Q: A valine flanked by an aspartate and an arginine, on a short helix, stands out on this cyclase family protein from an Acidobacteriota bacterium. The binder is a nanobody, and both chains are numbered sequentially, with no antibody scheme.

Target: MPRSLLLSGIGEERAVFPFHCYAVGMIRRIDLDHGQRDDSSDTSAPLYSLPIIVLASVGPMRHEVNVPFHDSQVKGKAVLIQTGWDVRWGTEAYWEPGPFLSDELIFRLVRSGVGVVGVDFWITGKRQTDLIPGGKIPIVENLGDLSTLPRWGSIFHVMPLQSGVRAYVEITS

Starting nanobody: DVQLVESGGGLVQPGGSLRLSCAASESIAGFAAMAWYRQGPGEQRELVAVINSDGSAEYADSVKGRFTISRDNAKNMVYLLMSNLRPEDTAVYYCNRGGRTPWGQGTQVTVSS

This is the structural model for those sequences.
Amino acid sequence: MPRSLLLSGIGEERAVFPFHCYAVGMIRRIDLDHGQRDDSSDTSAPLYSLPIIVLASVGPMRHEVNVPFHDSQVKGKAVLIQTGWDVRWGTEAYWEPGPFLSDELIFRLVRSGVGVVGVDFWITGKRQTDLIPGGKIPIVENLGDLSTLPRWGSIFHVMPLQSGVRAYVEITS
Amino acid sequence: DVQLVESGGGLVQPGGSLRLSCAASESIAGFAAMAWYRQGPGEQRELVAVINSDGSAEYADSVKGRFTISRDNAKNMVYLLMSNLRPEDTAVYYCNRGGRTPWGQGTQVTVSS
């Protein structure tokens, strides 16, 4: 069974106003749900709406996540960790043991004031977030295709669903 | 959207070789990983090989030692060199960058005597 699965979300571009043609900044949405759509999506207020920073993991993929960053970069941010594990999505190989977050990394993110963490892989049977001294951080797992996102500045939105969440990034030009 | 076009399939005898190509419409240098998949008649799509941005690769057990995945970021190409082909390798082969829909048309590989 999927653990925390994004069930829907599609790109939504701001409509051009039909009566008045004036320059309006385009708002573009990049859905992080592997291109799937859920017509029963909840339209409730977002759980999180935070500026992003995308951190690319270095080194072997079936290893502890290793991302370089300065602690000040992540305060109040949605930290999106890109490993590339999501290429396995839609096959049984996705659910094999893959990247994982070390307690040290989680503690560092919490101490640095991170708002939410997003990852493009699944969290193994142990709930790593329950092992963080001094609190929990929210982690959105099973994100897709972080490669196309701007590395910082855009807004990551997490929307509640009946079972899980929907996540997307809003880009303004 | 990045367009990915598979080519290089064909009819080949057992023990033969083929090189599949995946041409991308945009730069692939920023992609953390690219992969080849295959789907046989009446079967689910399965992951065949992964090539990471650092050049490291992973393979399904059924193809280890026979298949080699590579990427050429300068040409926006991903390749799958298939050697010592067997009838069970018969499938449509697909290239993708995250298991994303829609899938391409794929390229048919048929291994038969």

What is the evidence for each comparison?

A: All structures and effects here come from a structure prediction model, with no binding measurements behind them. Each candidate is made from the best design so far, the incumbent, and compared with it. The starting nanobody has no reliable pose on the target.

Q: What does A33T do in the nanobody's CDR1?

A: It is predicted to weaken binding. Threonine adds a branch and a hydroxyl, but neither version is placed with confidence, so contacts cannot explain the loss.

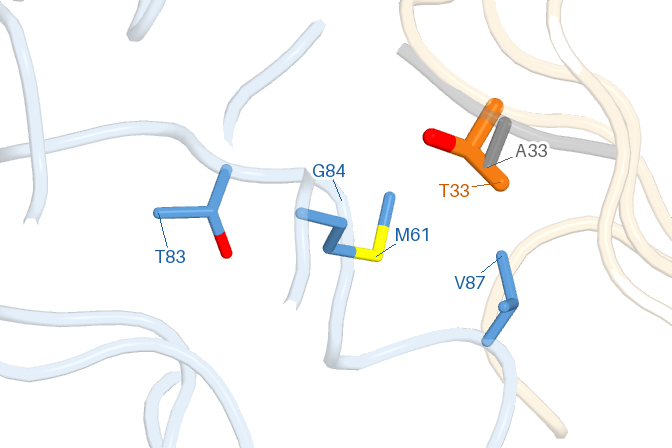
A33T near target M61, T83, G84 and V87, with the old side chain gray, the new one orange and target residues blue. Dashes in these pictures mark polar contacts in a single prediction; the text follows the consensus of the predictions, so the two can differ.

Q: What about G30M in CDR1, V50Q and E58Q in CDR2, and T101V in CDR3?

A: Predicted affinity falls. The set removes a negative charge and redistributes polar and nonpolar groups across the loops. The pose stays uncertain, and no single edit can be blamed.

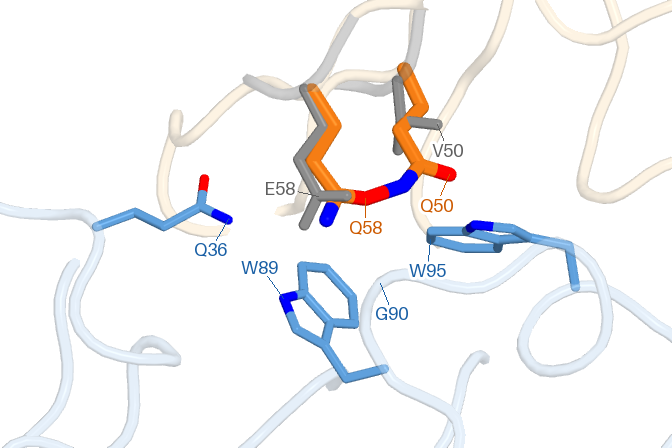
E58Q and V50Q near target Q36, W89, G90 and W95, with the old binder laid onto the new pose.

Q: And a much larger residue in CDR1, A33W?

A: This is predicted to be deleterious. The indole ring brings no settled pose, and alanine remains preferable to both larger residues in this background.

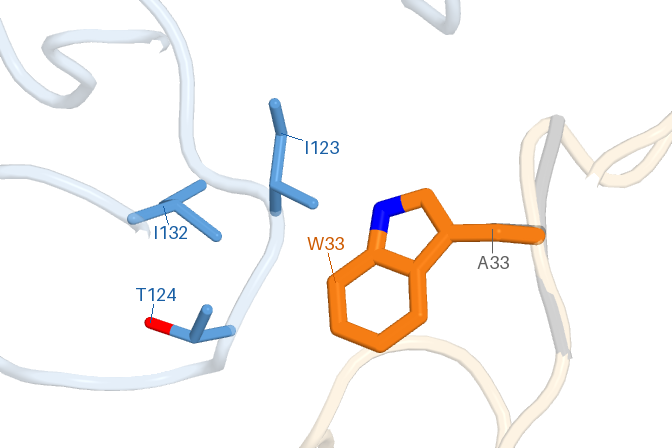
A33W near target I123, T124 and I132, with the old binder superimposed on the new pose.

Q: How does F31L in CDR1 fare with R97A, G98S and G99W in CDR3?

A: The modelled interaction gets weaker. CDR3 gives up a positive charge and two flexible glycines, but there is no dependable interface to show whether either matters.

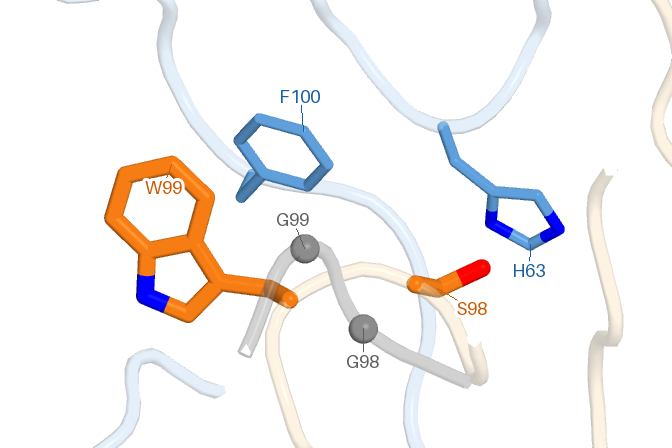
G99W and G98S near target H63 and F100, with the old binder laid onto the new pose.

Q: What happens with A32D in CDR1?

A: Binding is predicted to weaken, so the start remains the incumbent. A carboxylate is costly to bury, though with the placement unresolved that is only a possible cause.

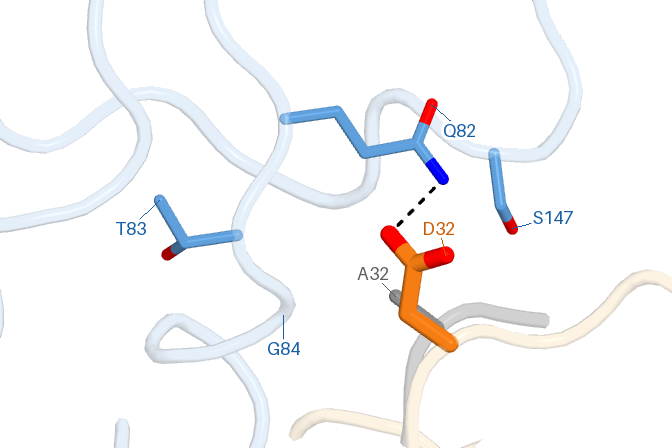
A32D near target Q82, T83, G84 and S147.

Q: What does N52Y do in CDR2?

A: It is predicted to strengthen binding, and this candidate becomes the incumbent. The nanobody now takes a confident pose, with Y52 lying against target V58, G59 and P60. A broad aromatic ring plausibly suits this loop, where glycine leaves the backbone accessible between two nonpolar side chains, better than a small polar amide does.

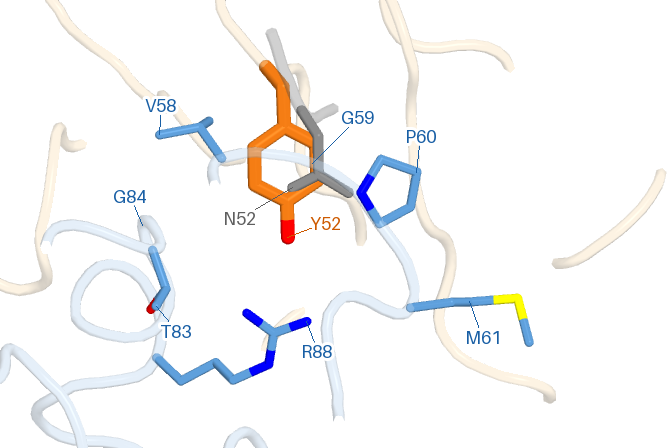
N52Y among target V58, G59, P60, G84 and R88.

Q: With Y52 in place, what about G30R and A32L in CDR1, plus S53Y and D54S in CDR2?

A: Predicted affinity drops. In the incumbent, A32 nestles against target V58 and Q82, and its backbone hydrogen-bonds to target S147. L32 meets target Q82 and T83 and loses that bond. R30 only grazes target S147 and T148, little more than G30 does, while positions 53 and 54 lose their faint contact with target V58.

Binder Y52 also trades target V58 for M61, and binder R100 gains a salt bridge to target D145. Bulk at position 32 may shift the fit, but this candidate does not isolate it.

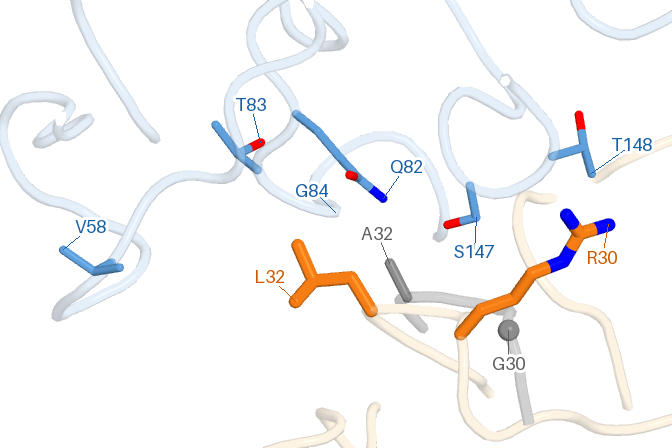
A32L and G30R near target V58, Q82, T83, S147 and T148.

Q: How about V50I, Y52K and A57L in CDR2, with R97Y in CDR3?

A: The modelled interaction gets far weaker, and the pose becomes unreliable. The incumbent's V50 rests on target V87, Y52 covers the target's V58 to P60 loop, and R97 forms a salt bridge with target D145. A57 has no steady partner. Losing the ring at 52 and the charge at 97 probably contributes, though their shares are unknown.

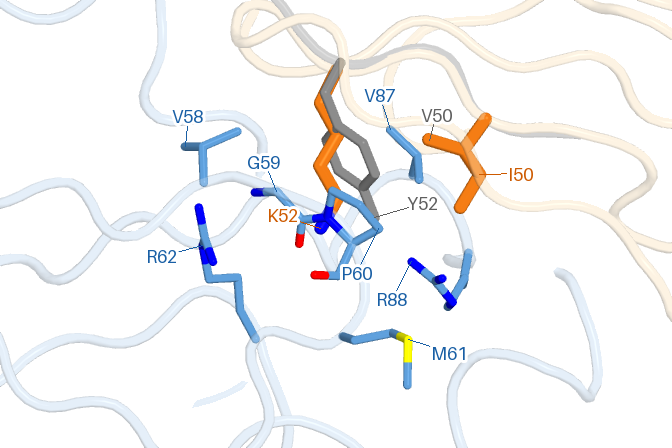
Y52K and V50I near target V58, G59, P60, V87 and R88, with the candidate laid onto the earlier pose.

Q: And F31S, A35L, Y52S and G98N, spread over all three loops?

A: They are predicted to be strongly deleterious, leaving no trustworthy pose. Serines replace the rings that meet target S147 and the target's V58 to P60 loop. Binder A35 and G98, which both skim target V87, grow larger. Lost packing and new crowding are both reasonable suspects.

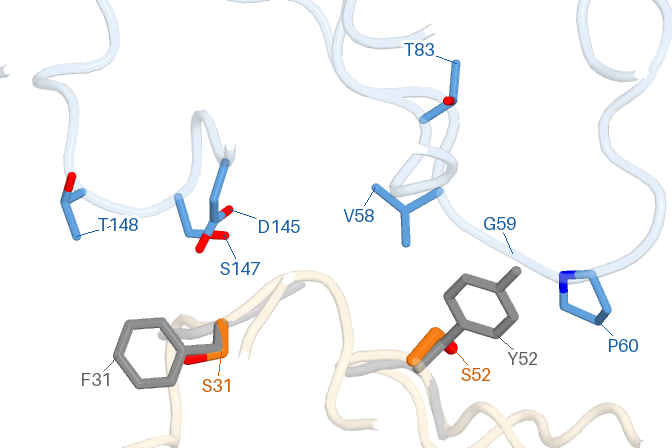
Y52S and F31S near target V58, G59, P60 and S147, with the candidate placed on the earlier pose.

Q: What does Y52L do alone?

A: Predicted affinity falls sharply. The defined pose, with tyrosine against target V58, G59 and P60, disappears. Since leucine is nonpolar, hydrophobicity alone seems insufficient here.

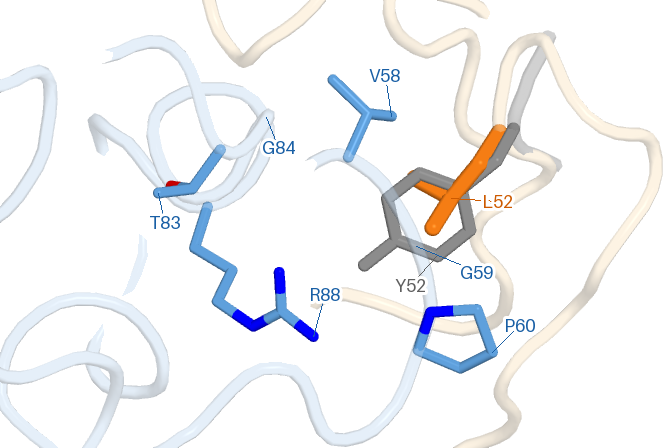
Y52L near target V58, G59, P60 and R88, with the candidate laid onto the earlier pose.

Q: And Y52I?

A: It too is predicted to weaken binding greatly, again with no settled placement. Tyrosine outperforms asparagine, leucine and isoleucine in single-edit comparisons, suggesting that the target loop favors its flat ring, its reach or its hydroxyl.

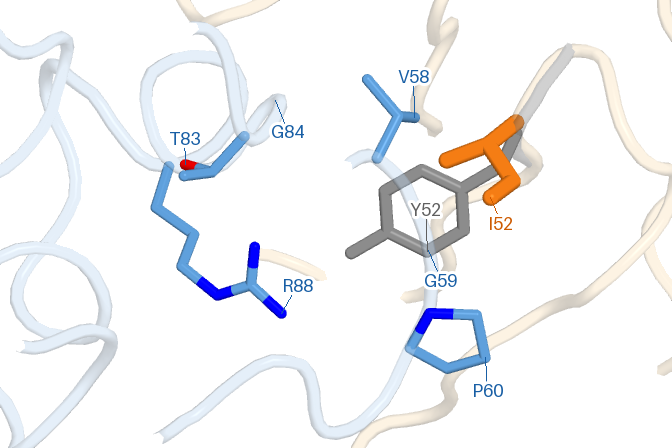
Y52I near target V58, G59, P60 and R88, with the candidate superimposed on the earlier pose.

Q: What about G98W in CDR3?

A: The modelled interaction becomes much weaker. G98 lightly brushes target H34, D86, V87 and W89, whereas the tryptophan version cannot be placed confidently. There is probably too little room for an indole, or the loop may need glycine's backbone freedom.

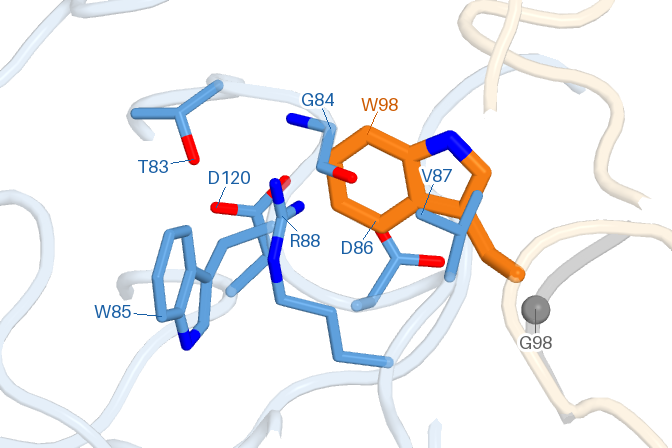
G98W near target W85, D86, V87 and R88, with the candidate laid onto the earlier pose.

Q: How does A35G fare, at the end of CDR1?

A: It is predicted to be beneficial and joins N52Y in the incumbent. Alanine and glycine both make only glancing contact with target V87, so the contacts do not explain the gain. Removing the methyl may let nearby residues settle more comfortably.

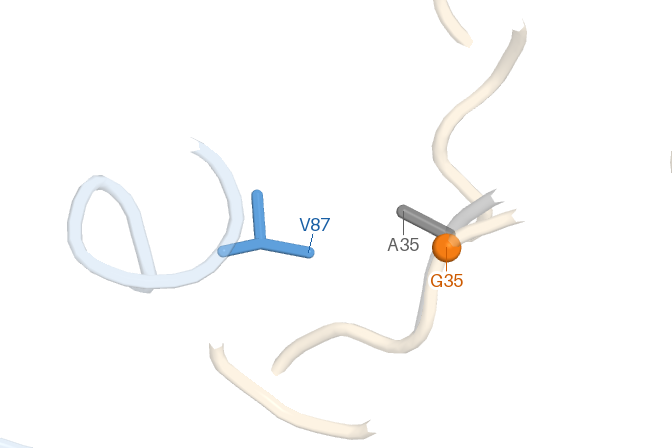
A35G beside target V87.

Q: From there, what do A33T, M34E and G35P in CDR1 do with V50P in CDR2?

A: Predicted affinity falls steeply, and the pose is no longer clear. All four binder positions border target V87, with A33 and V50 packed against it and M34 and G35 just reaching it. Prolines could distort the strands, and glutamate puts a charge where a nanobody usually buries a nonpolar side chain. These effects cannot be separated.

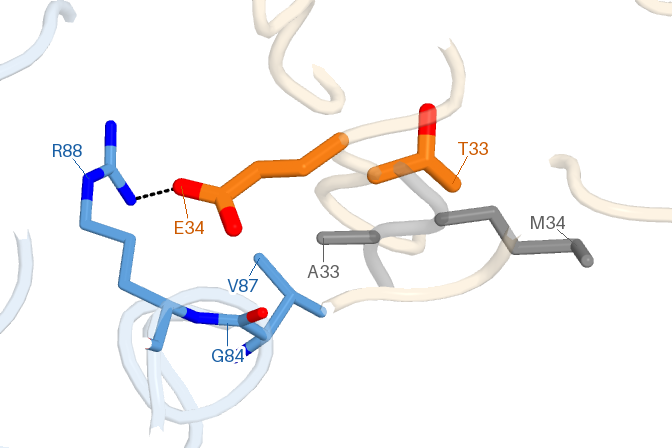
A33T and M34E near target G84, V87 and R88.

Q: What does T101F do in CDR3?

A: It is predicted to weaken binding. The threonine side chain hydrogen-bonds to the backbone of target H34 and G35. Phenylalanine keeps the separate backbone-to-backbone bond with H34 and leans on target G35 and Q36, but it has no hydroxyl. Binder F31 also loses its packing against target S147. The new nonpolar contact apparently fails to repay those losses.

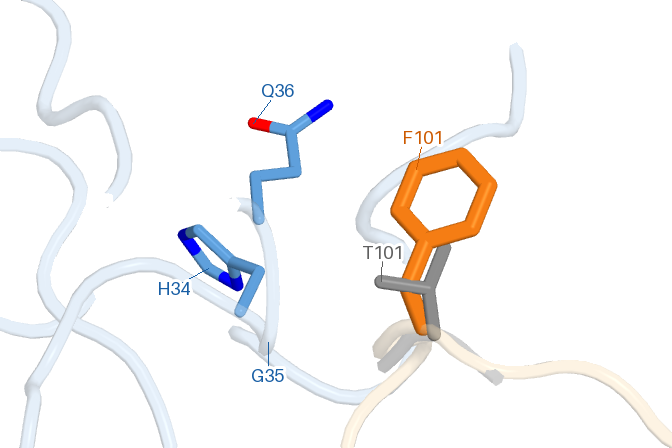
T101F beside target H34, G35 and Q36.

Q: And G30H in CDR1, A57V and E58D in CDR2, and R97K in CDR3?

A: Predicted affinity rises, and all four are carried forward. H30 lies against target S147, where G30 offers a backbone hydrogen bond. D58 keeps the salt bridge to target R88 but gives up glutamate's contact with target P60. K97 preserves the bridge to target D145, and V57, like alanine, has no steady partner.

Elsewhere, binder L47 gains contact with target T91 and A93, and Y52 with target G84. Binder F31 stops packing against target S147, while target H34 loses its packing with R100 and its backbone bond with T101. The interface seems to resettle around conserved charge pairs, and no edit can take individual credit.

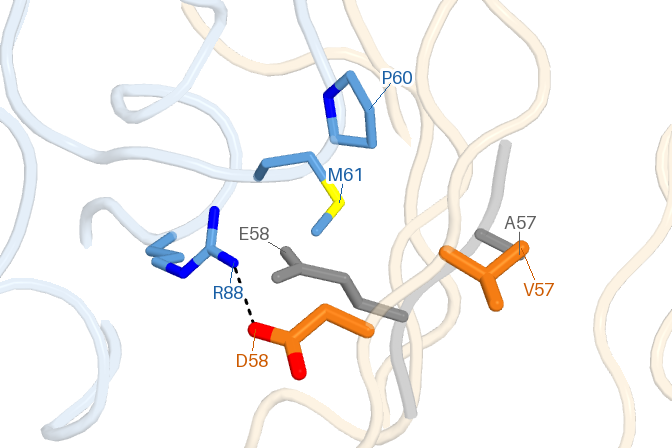
E58D and A57V near target P60, M61 and R88.

Q: Which design comes out best overall?

A: The one carrying G30H, A35G, N52Y, A57V, E58D and R97K. It has a confident interface and is predicted to bind far more strongly than the start.

Final nanobody: DVQLVESGGGLVQPGGSLRLSCAASESIAHFAAMGWYRQGPGEQRELVAVIYSDGSVDYADSVKGRFTISRDNAKNMVYLLMSNLRPEDTAVYYCNKGGRTPWGQGTQVTVSS

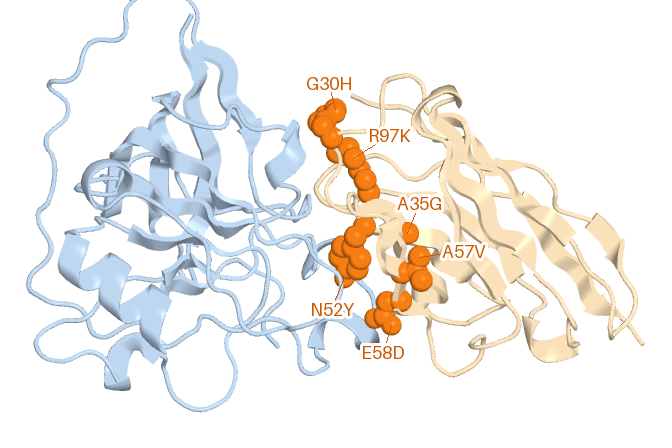
The final complex, with the target pale blue, the binder pale orange and side chains that differ from the start as orange spheres.

Q: What does this target want from a binder?

A: The predictions most clearly favor tyrosine at binder position 52, which in the final design packs against target V58 and G84 and hydrogen-bonds to R88. Around target V87 they favor compact residues: binder A33 and V50 for nonpolar contact, with glycine at 35. The framework contributes too, as binder Y37 hydrogen-bonds to the backbone of target V87, and binder L47 lies against target R88, T91 and A93.

The favored design also matches charges, pairing an acid at binder 58 with target R88, a base at 97 with target D145, and R100 with target D33. Binder H30 and a small A32 cover target S147 and Q82, and threonine is preferred to phenylalanine at 101.

The predictions argue against leucine or isoleucine at 52 and tryptophan at 98. More tentatively, because the evidence comes from combined edits or uncertain poses, they disfavor larger residues at 32 and 33, prolines at 35 and 50, and losing the positive charge at 97.